Minibinder variants against a bacterial DUF3037 domain-containing protein

An isoleucine in a loop is the landmark of this site on the target, a bacterial DUF3037 domain-containing protein. The second helix of a 64-residue minibinder lies against it and runs on along a neighbouring target helix. All structures and outcomes described here are computed predictions, not laboratory measurements.

Target sequence, possibly a single domain of the protein: MHADKLYEYAVIRLVPKPEREEFFNIGVVMFSKKEKFIRVETKICPKKFALFCPELELKEIERSLDYFKKIANGDNFASPLSHLEIPERFRWLTAVRSAIIQTSRPHPGKSADLNKTFERLFAEAVL

Starting binder: SKEKARKIRRLKDDYSAKMFALGMKHISEMEKSGDKWAVSKRFIKELSQIIVAHEKELAALKAQ

Predicted complex (target, then binder):
Amino acid sequence: MHADKLYEYAVIRLVPKPEREEFFNIGVVMFSKKEKFIRVETKICPKKFALFCPELELKEIERSLDYFKKIANGDNFASPLSHLEIPERFRWLTAVRSAIIQTSRPHPGKSADLNKTFERLFAEAVL
Amino acid sequence: SKEKARKIRRLKDDYSAKMFALGMKHISEMEKSGDKWAVSKRFIKELSQIIVAHEKELAALKAQ
């Protein structure tokens, strides 16, 4: 029996107007320090977006999500955040703040297969 | 061509500088602002403008 791998994940949320205290789930970010693993995926339902976000533009939100994905992945990108280590990038992405693109608090877990667990969490939270 | 490659590299460097500057501005504004939603909305628009301009310029260079 191989040892389970420790991870943390958070659900990514779109918050159109914080004063309405409404949001919907649009993605998952997961990391494992020991496995040097980070994975982020997003999906926005266009019907939910049109209903919840009349003052926002979908293309602009998708570009912002791509920027956040680049920070998560450490892509060669001139943001100061992209140069941080994986745990610090995850913590910045999941910090609680009043913003349009937010996350849940991180949730710890154990998994034999991080990618399979990611796909299950994504399906449960987003799809 | 070597000249086309140099132009593309310069465009990439200019884009990186703009993205770095915007990232620094956004971090500072999020730390100082009492209206984080407004800061986030402005960042989303500014980021999109830089990306669209870059994609347009890059496509034009590659078409030469």

That isoleucine is target Ile100, and binder Trp37, Ser40, Lys41 and Ile44 gather around it. Further along, binder helix 2 meets target Glu60, Arg63, Ser64 and Tyr67, while helix 1 reaches target Tyr67 and Pro80. Each round makes one mutation in the template, meaning the best binder so far, and is judged against that template.

1. F43M, in helix 2, has a strongly negative predicted effect. Binder Phe43 only grazes target Tyr67, yet with methionine there the binder cannot be placed reliably on the target. So light a contact does not explain the result, although the ring may help support the binder's own fold.

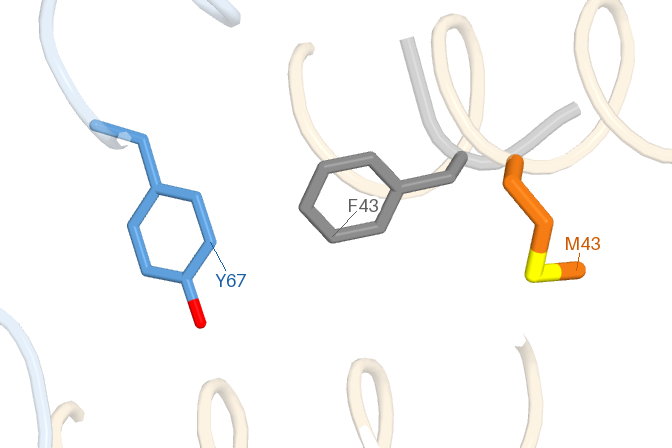
F43M near target Tyr67, with the old side chain in gray, the new one in orange and the target in blue. Dashes in these pictures mark polar contacts in a single prediction; only those that persist from model to model count as bonds in the text.

2. With S48T, predicted affinity decreases sharply. Binder Ser48, in helix 2, rests against target Glu60 and hydrogen-bonds to Arg63, whereas the threonine variant has no dependable bound model. Threonine keeps the hydroxyl, so the likely trouble is its added methyl group, which may crowd the site or strain the helix.

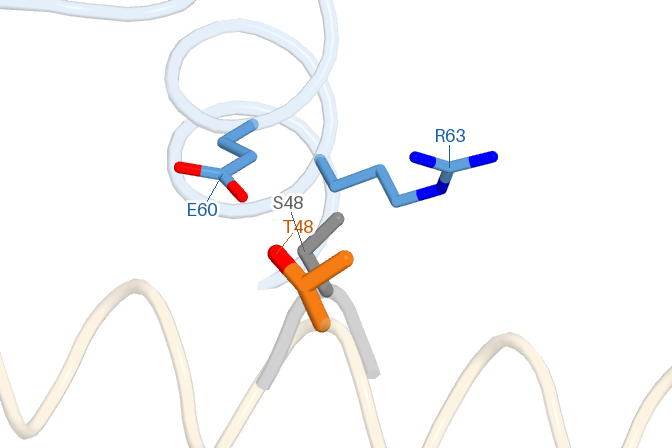
S48T beside target Glu60 and Arg63.

3. S48H puts a ring at the same position, and the predicted effect is strongly negative. The binder's placement becomes uncertain, so nothing can be said about the contacts histidine makes. Taken with threonine, this suggests that the space by target Glu60 and Arg63 suits a very small side chain.

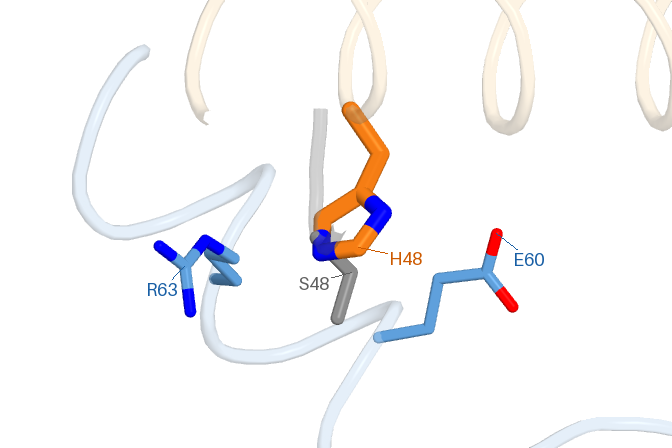
S48H with target Glu60 and Arg63.

4. F43Y adds a hydroxyl to the ring, and predicted affinity increases. Tyrosine brushes target Tyr67 as lightly as phenylalanine does, while elsewhere binder Trp37 gains contact with target Leu56. The benefit may be indirect, with the ring preserved and its more polar tip subtly changing how helix 2 sits. F43Y enters the template.

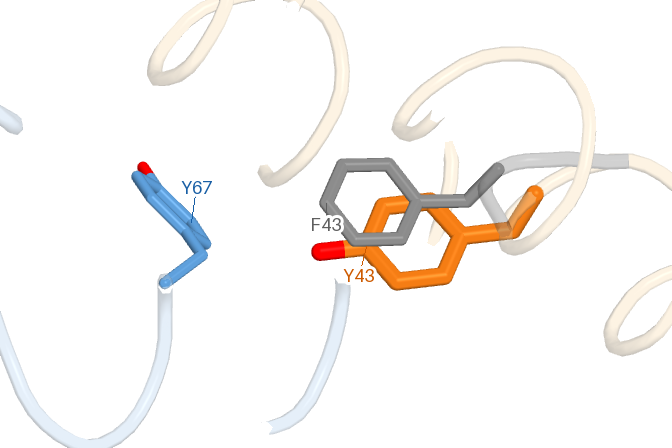
F43Y next to target Tyr67.

5. For S40R, in helix 2, the predicted effect is large and negative. Binder Ser40 nestles against target Ser98, Ala99 and Ile100 and forms a hydrogen bond with the Ala99 backbone. With arginine, no trustworthy complex emerges. A long, charged side chain probably cannot fit where the helix comes this close to the loop.

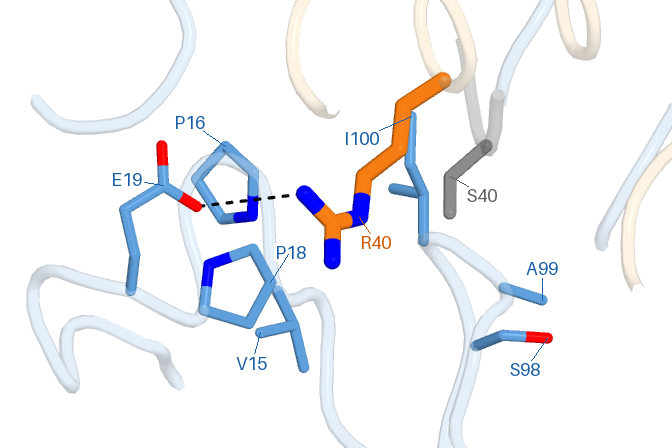
S40R among target residues including Pro18, Ser98, Ala99 and Ile100.

6. Y15M, in helix 1, greatly decreases predicted affinity. Binder Tyr15 skims target Tyr67, Phe77 and Ala78. Methionine keeps only the faint touch on Phe77, and binder Ile27 picks up target Trp92. These modest shifts hardly account for the drop, but the broad ring may fill space or brace the binder in a way that methionine cannot.

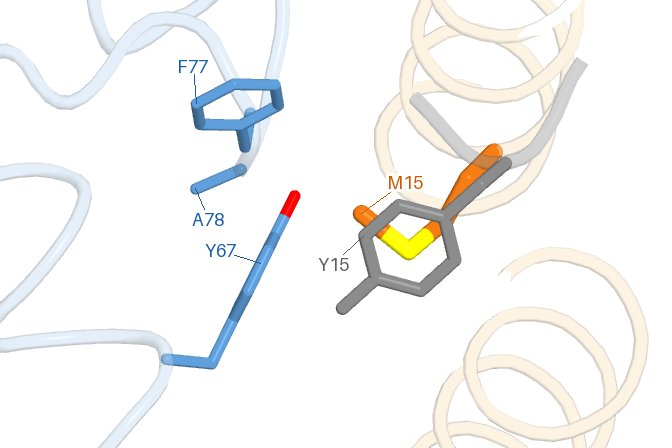
Y15M facing target Tyr67, Phe77 and Ala78.

7. After I44M, in helix 2, predicted affinity decreases steeply. Binder Ile44 lies against target Glu60, Ile61 and Ile100, bridging the target's helix and loop, and the methionine variant has no well-defined position on the target. Both residues are hydrophobic, so the longer, more flexible chain is presumably a poor match in shape.

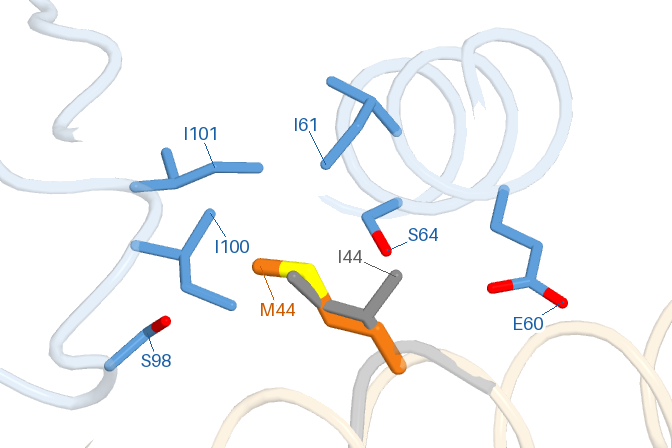
I44M amid target residues including Glu60, Ile61 and Ile100.

8. K12W, in helix 1, has a strongly negative predicted effect. Binder Lys12 leans on target Phe77, a contact that the hydrocarbon stretch of lysine is well able to make. Tryptophan leaves the bound arrangement in doubt. Its rigid double ring may be too bulky here, even with an aromatic partner nearby.

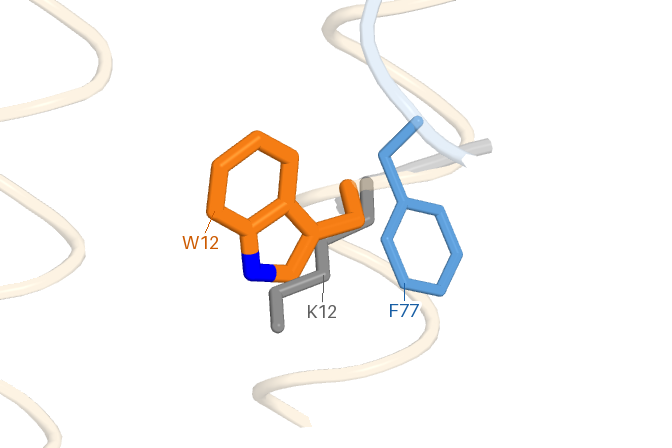
K12W beside target Phe77.

9. I44V shortens the side chain by one carbon, and predicted affinity decreases markedly. Where isoleucine meets target Glu60, Ile61 and Ile100, valine gives no convincing model of the complex. Valine branches at the same point as isoleucine, which suggests that it lacks the reach to fill this hydrophobic patch.

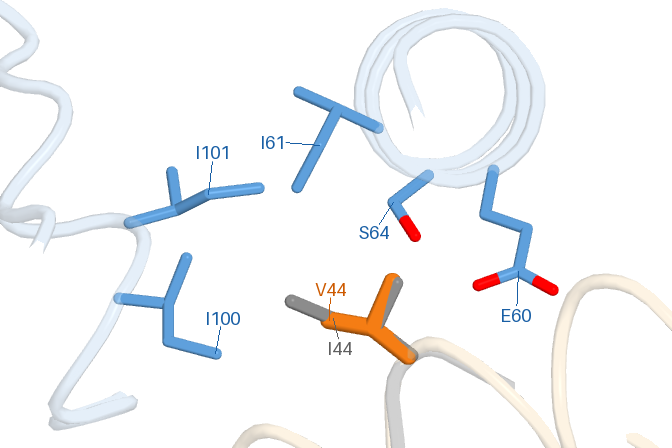
I44V with target Glu60, Ile61, Ser64, Ile100 and Ile101.

10. M19V, in helix 1, leaves predicted affinity about the same. Valine sits against target Tyr67 just as methionine does, and binder Tyr15 makes firmer contact with target Ala78. This part of the Tyr67 surface seems to accept either nonpolar side chain. The template keeps Met19.

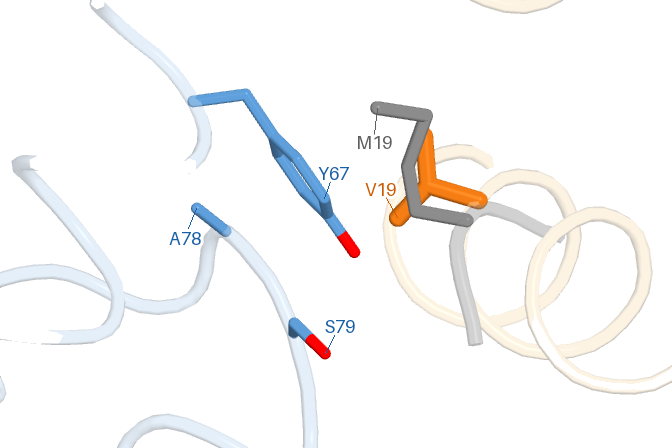
M19V near target Tyr67, Ala78 and Ser79.

11. With L47W, in helix 2, the predicted effect is heavily negative. Binder Leu47 fits against Ser64 and Tyr67 on the target helix, but the tryptophan variant cannot be positioned with confidence. A plausible reading is that the much larger side chain holds the two helices apart.

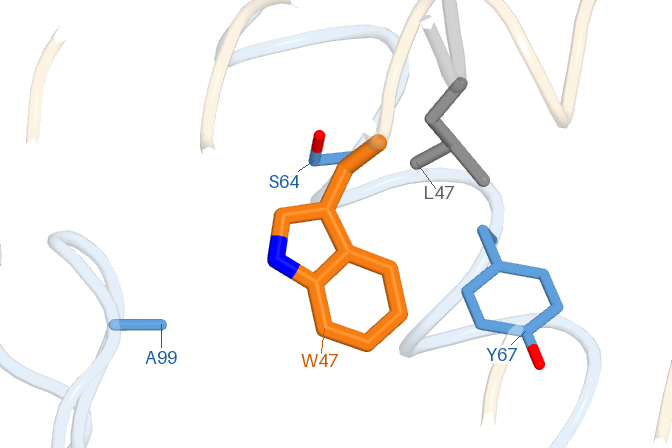
L47W with target Ser64, Tyr67 and Ala99.

12. L47F places a smaller aromatic group there, and predicted affinity decreases. Phenylalanine loses leucine's contact with target Tyr67 and only just reaches Ser64. The penalty is milder than for tryptophan, consistent with a space that fits a compact aliphatic group and tolerates rings less as they grow.

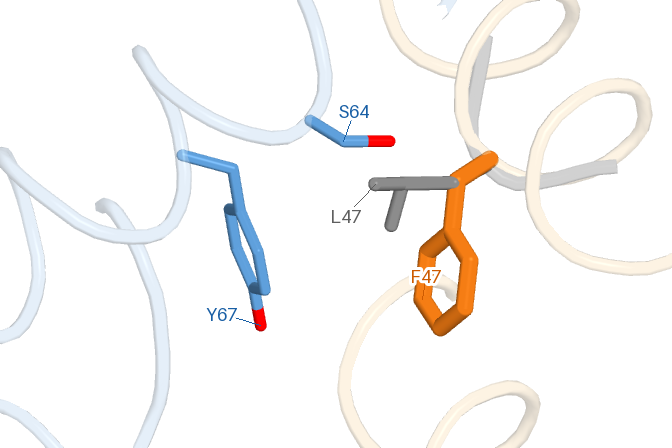
L47F beside target Ser64 and Tyr67.

13. For W37Y, in helix 2, the predicted effect is roughly neutral. Binder Trp37 covers target Pro18, Leu56 and Ile100. Tyrosine keeps Pro18 and Ile100 and trades Leu56 for Pro16, including a hydrogen bond to its backbone, while binder Lys41 gains contact with target Ile100. Gains and losses appear to cancel, and Trp37 stays in the template.

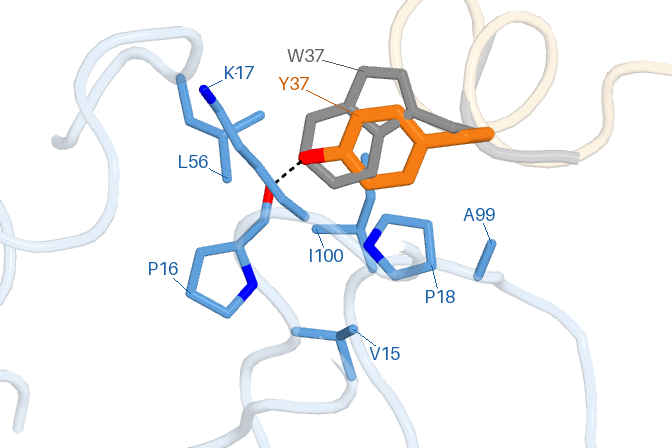
W37Y among target residues including Pro16, Pro18, Leu56 and Ile100.

14. I44L increases predicted affinity. Leucine retains target Ile61 and Ile100 but lets go of Glu60, and binder Ile27 comes against target Trp92. Leucine has the volume of isoleucine with its branch further from the backbone, so it may fill the patch better than short valine or flexible methionine while also favoring a helix. The template now carries F43Y/I44L.

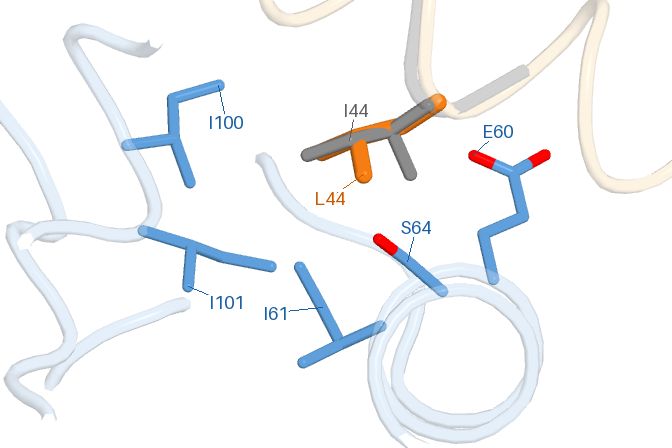
I44L surrounded by target Glu60, Ile61, Ser64, Ile100 and Ile101.

15. S40I brings a large decrease in predicted affinity. In the template, serine touches target Ala99 and Ile100 and hydrogen-bonds to the Ala99 backbone. The isoleucine variant has no reliable bound structure. Like arginine, isoleucine removes the hydroxyl and adds bulk, and either change could spoil the close approach to the loop.

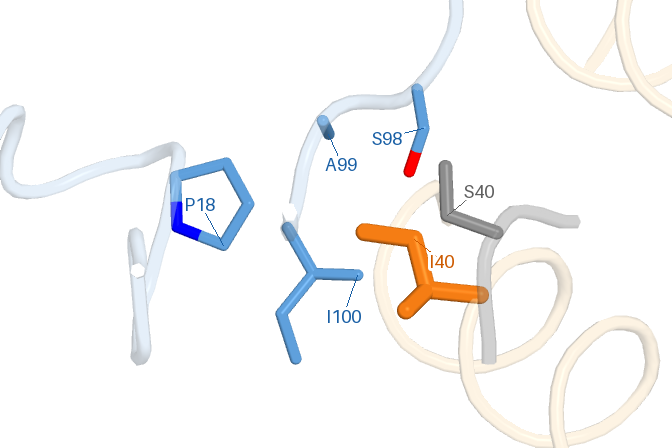
S40I with target Pro18, Ser98, Ala99 and Ile100.

16. R9Y, early in helix 1, has a positive predicted effect. Binder Arg9 has no consistent partner on the target, whereas tyrosine settles against target Phe77. The contact between binder Ile27 and target Trp92 disappears, but the new pairing of aromatic rings probably outweighs it. The template becomes R9Y/F43Y/I44L.

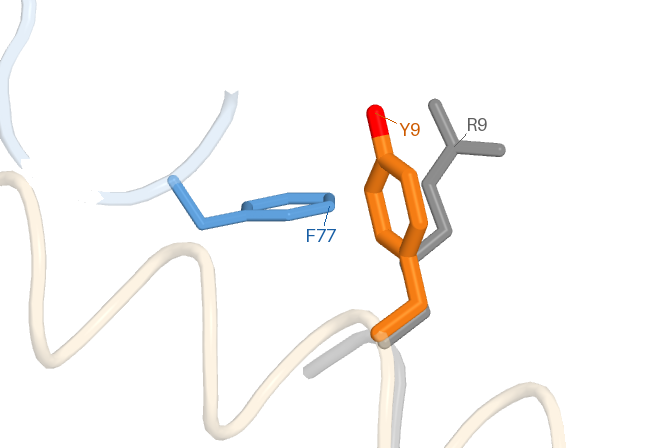
R9Y next to target Phe77.

17. With S40T, predicted affinity decreases. Threonine preserves the hydrogen bond to the target Ala99 backbone and the contact with Ile100, but no longer fits snugly against Ala99, and binder Leu44 loses target Ile61. The hydroxyl and modest size may explain why it fares better than arginine or isoleucine, while its methyl group may still nudge the helix away.

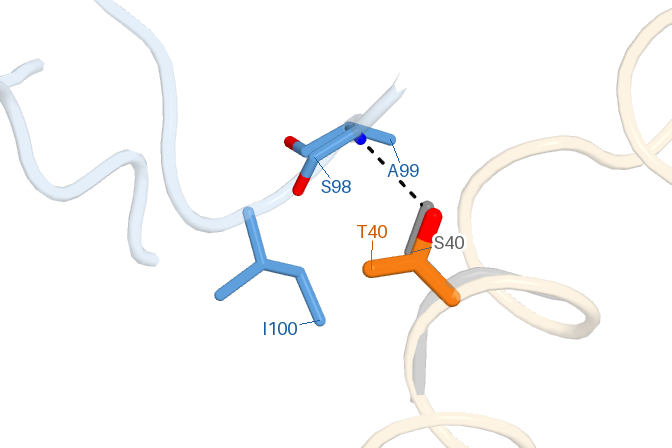
S40T beside target Ser98, Ala99 and Ile100.

18. F20V, in helix 1, sharply decreases predicted affinity. Binder Phe20 spans target Pro80 and Leu81, while valine reaches only Pro80, and binder Ile27 loses target Arg97. New contacts from binder Lys41 to target Leu56 and from binder Lys45 to target Glu60 do not compensate. This nonpolar surface apparently needs a larger side chain to cover it.

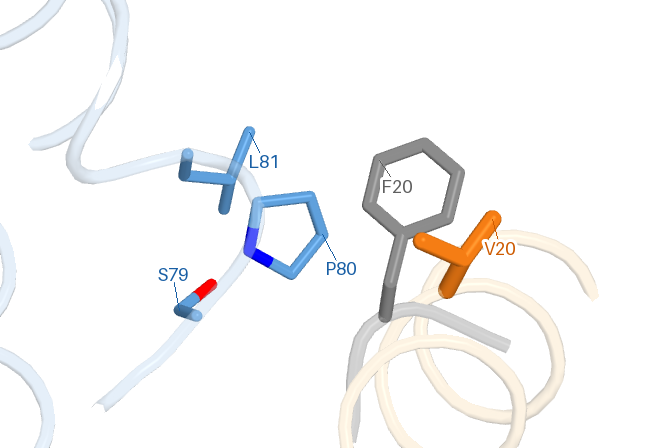
F20V facing target Ser79, Pro80 and Leu81.

19. For I51Q, in helix 2, the predicted effect is negative. Glutamine lies against target Arg63 as isoleucine does and adds a hydrogen bond to its backbone, while binder Ile27 loses target Arg97. The new bond may not repay the cost of taking a polar amide out of water. Ile51 is kept.

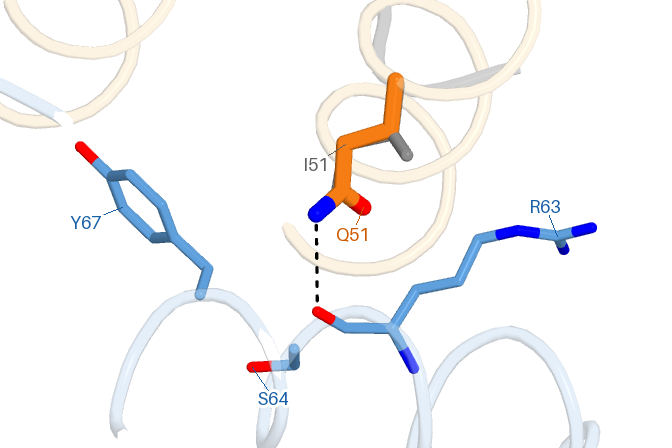
I51Q with target Arg63, Ser64 and Tyr67.

The best design overall is R9Y/F43Y/I44L. Its predicted affinity is far higher than that of the starting binder, and its interface is modelled with confidence.

Final binder: SKEKARKIYRLKDDYSAKMFALGMKHISEMEKSGDKWAVSKRYLKELSQIIVAHEKELAALKAQ

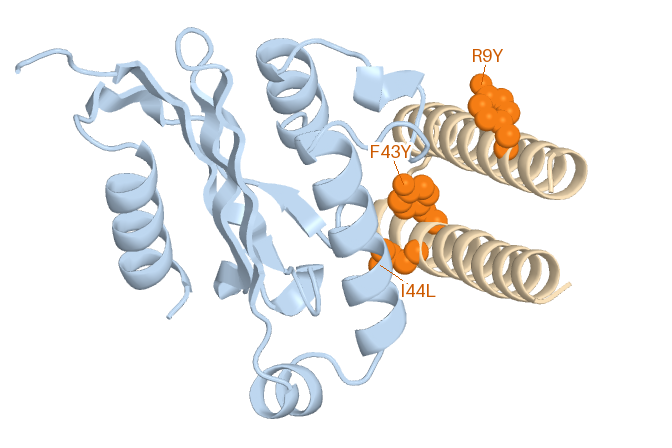
The whole final complex, with the target in pale blue, the binder in pale orange and the R9Y/F43Y/I44L side chains as orange spheres.

The predictions favor a closely fitted helix 2. Binder position 40 does best with serine, small and able to hydrogen-bond to the target Ala99 backbone, and so does position 48, which bonds to target Arg63. Leucine is preferred at 44, against target Ile61 and Ile100, and at 47, against target Ser64 and Tyr67. Position 37 takes tryptophan or tyrosine over target Pro18 and Ile100, and position 51 prefers nonpolar isoleucine to glutamine. Binder Lys45 forms a salt bridge with target Glu60, though no round tests its value.

On helix 1, the predictions favor tyrosine at 9 and lysine at 12 around target Phe77, phenylalanine at 20 across target Pro80 and Leu81, and methionine or valine at 19 against target Tyr67. Tyrosine is also preferred at binder positions 15 and 43, despite their light contacts. The changes the predictions advise against are added bulk at 12, 40, 47 or 48, a shorter or unbranched side chain at 44, and loss of the ring at 15, 20 or 43.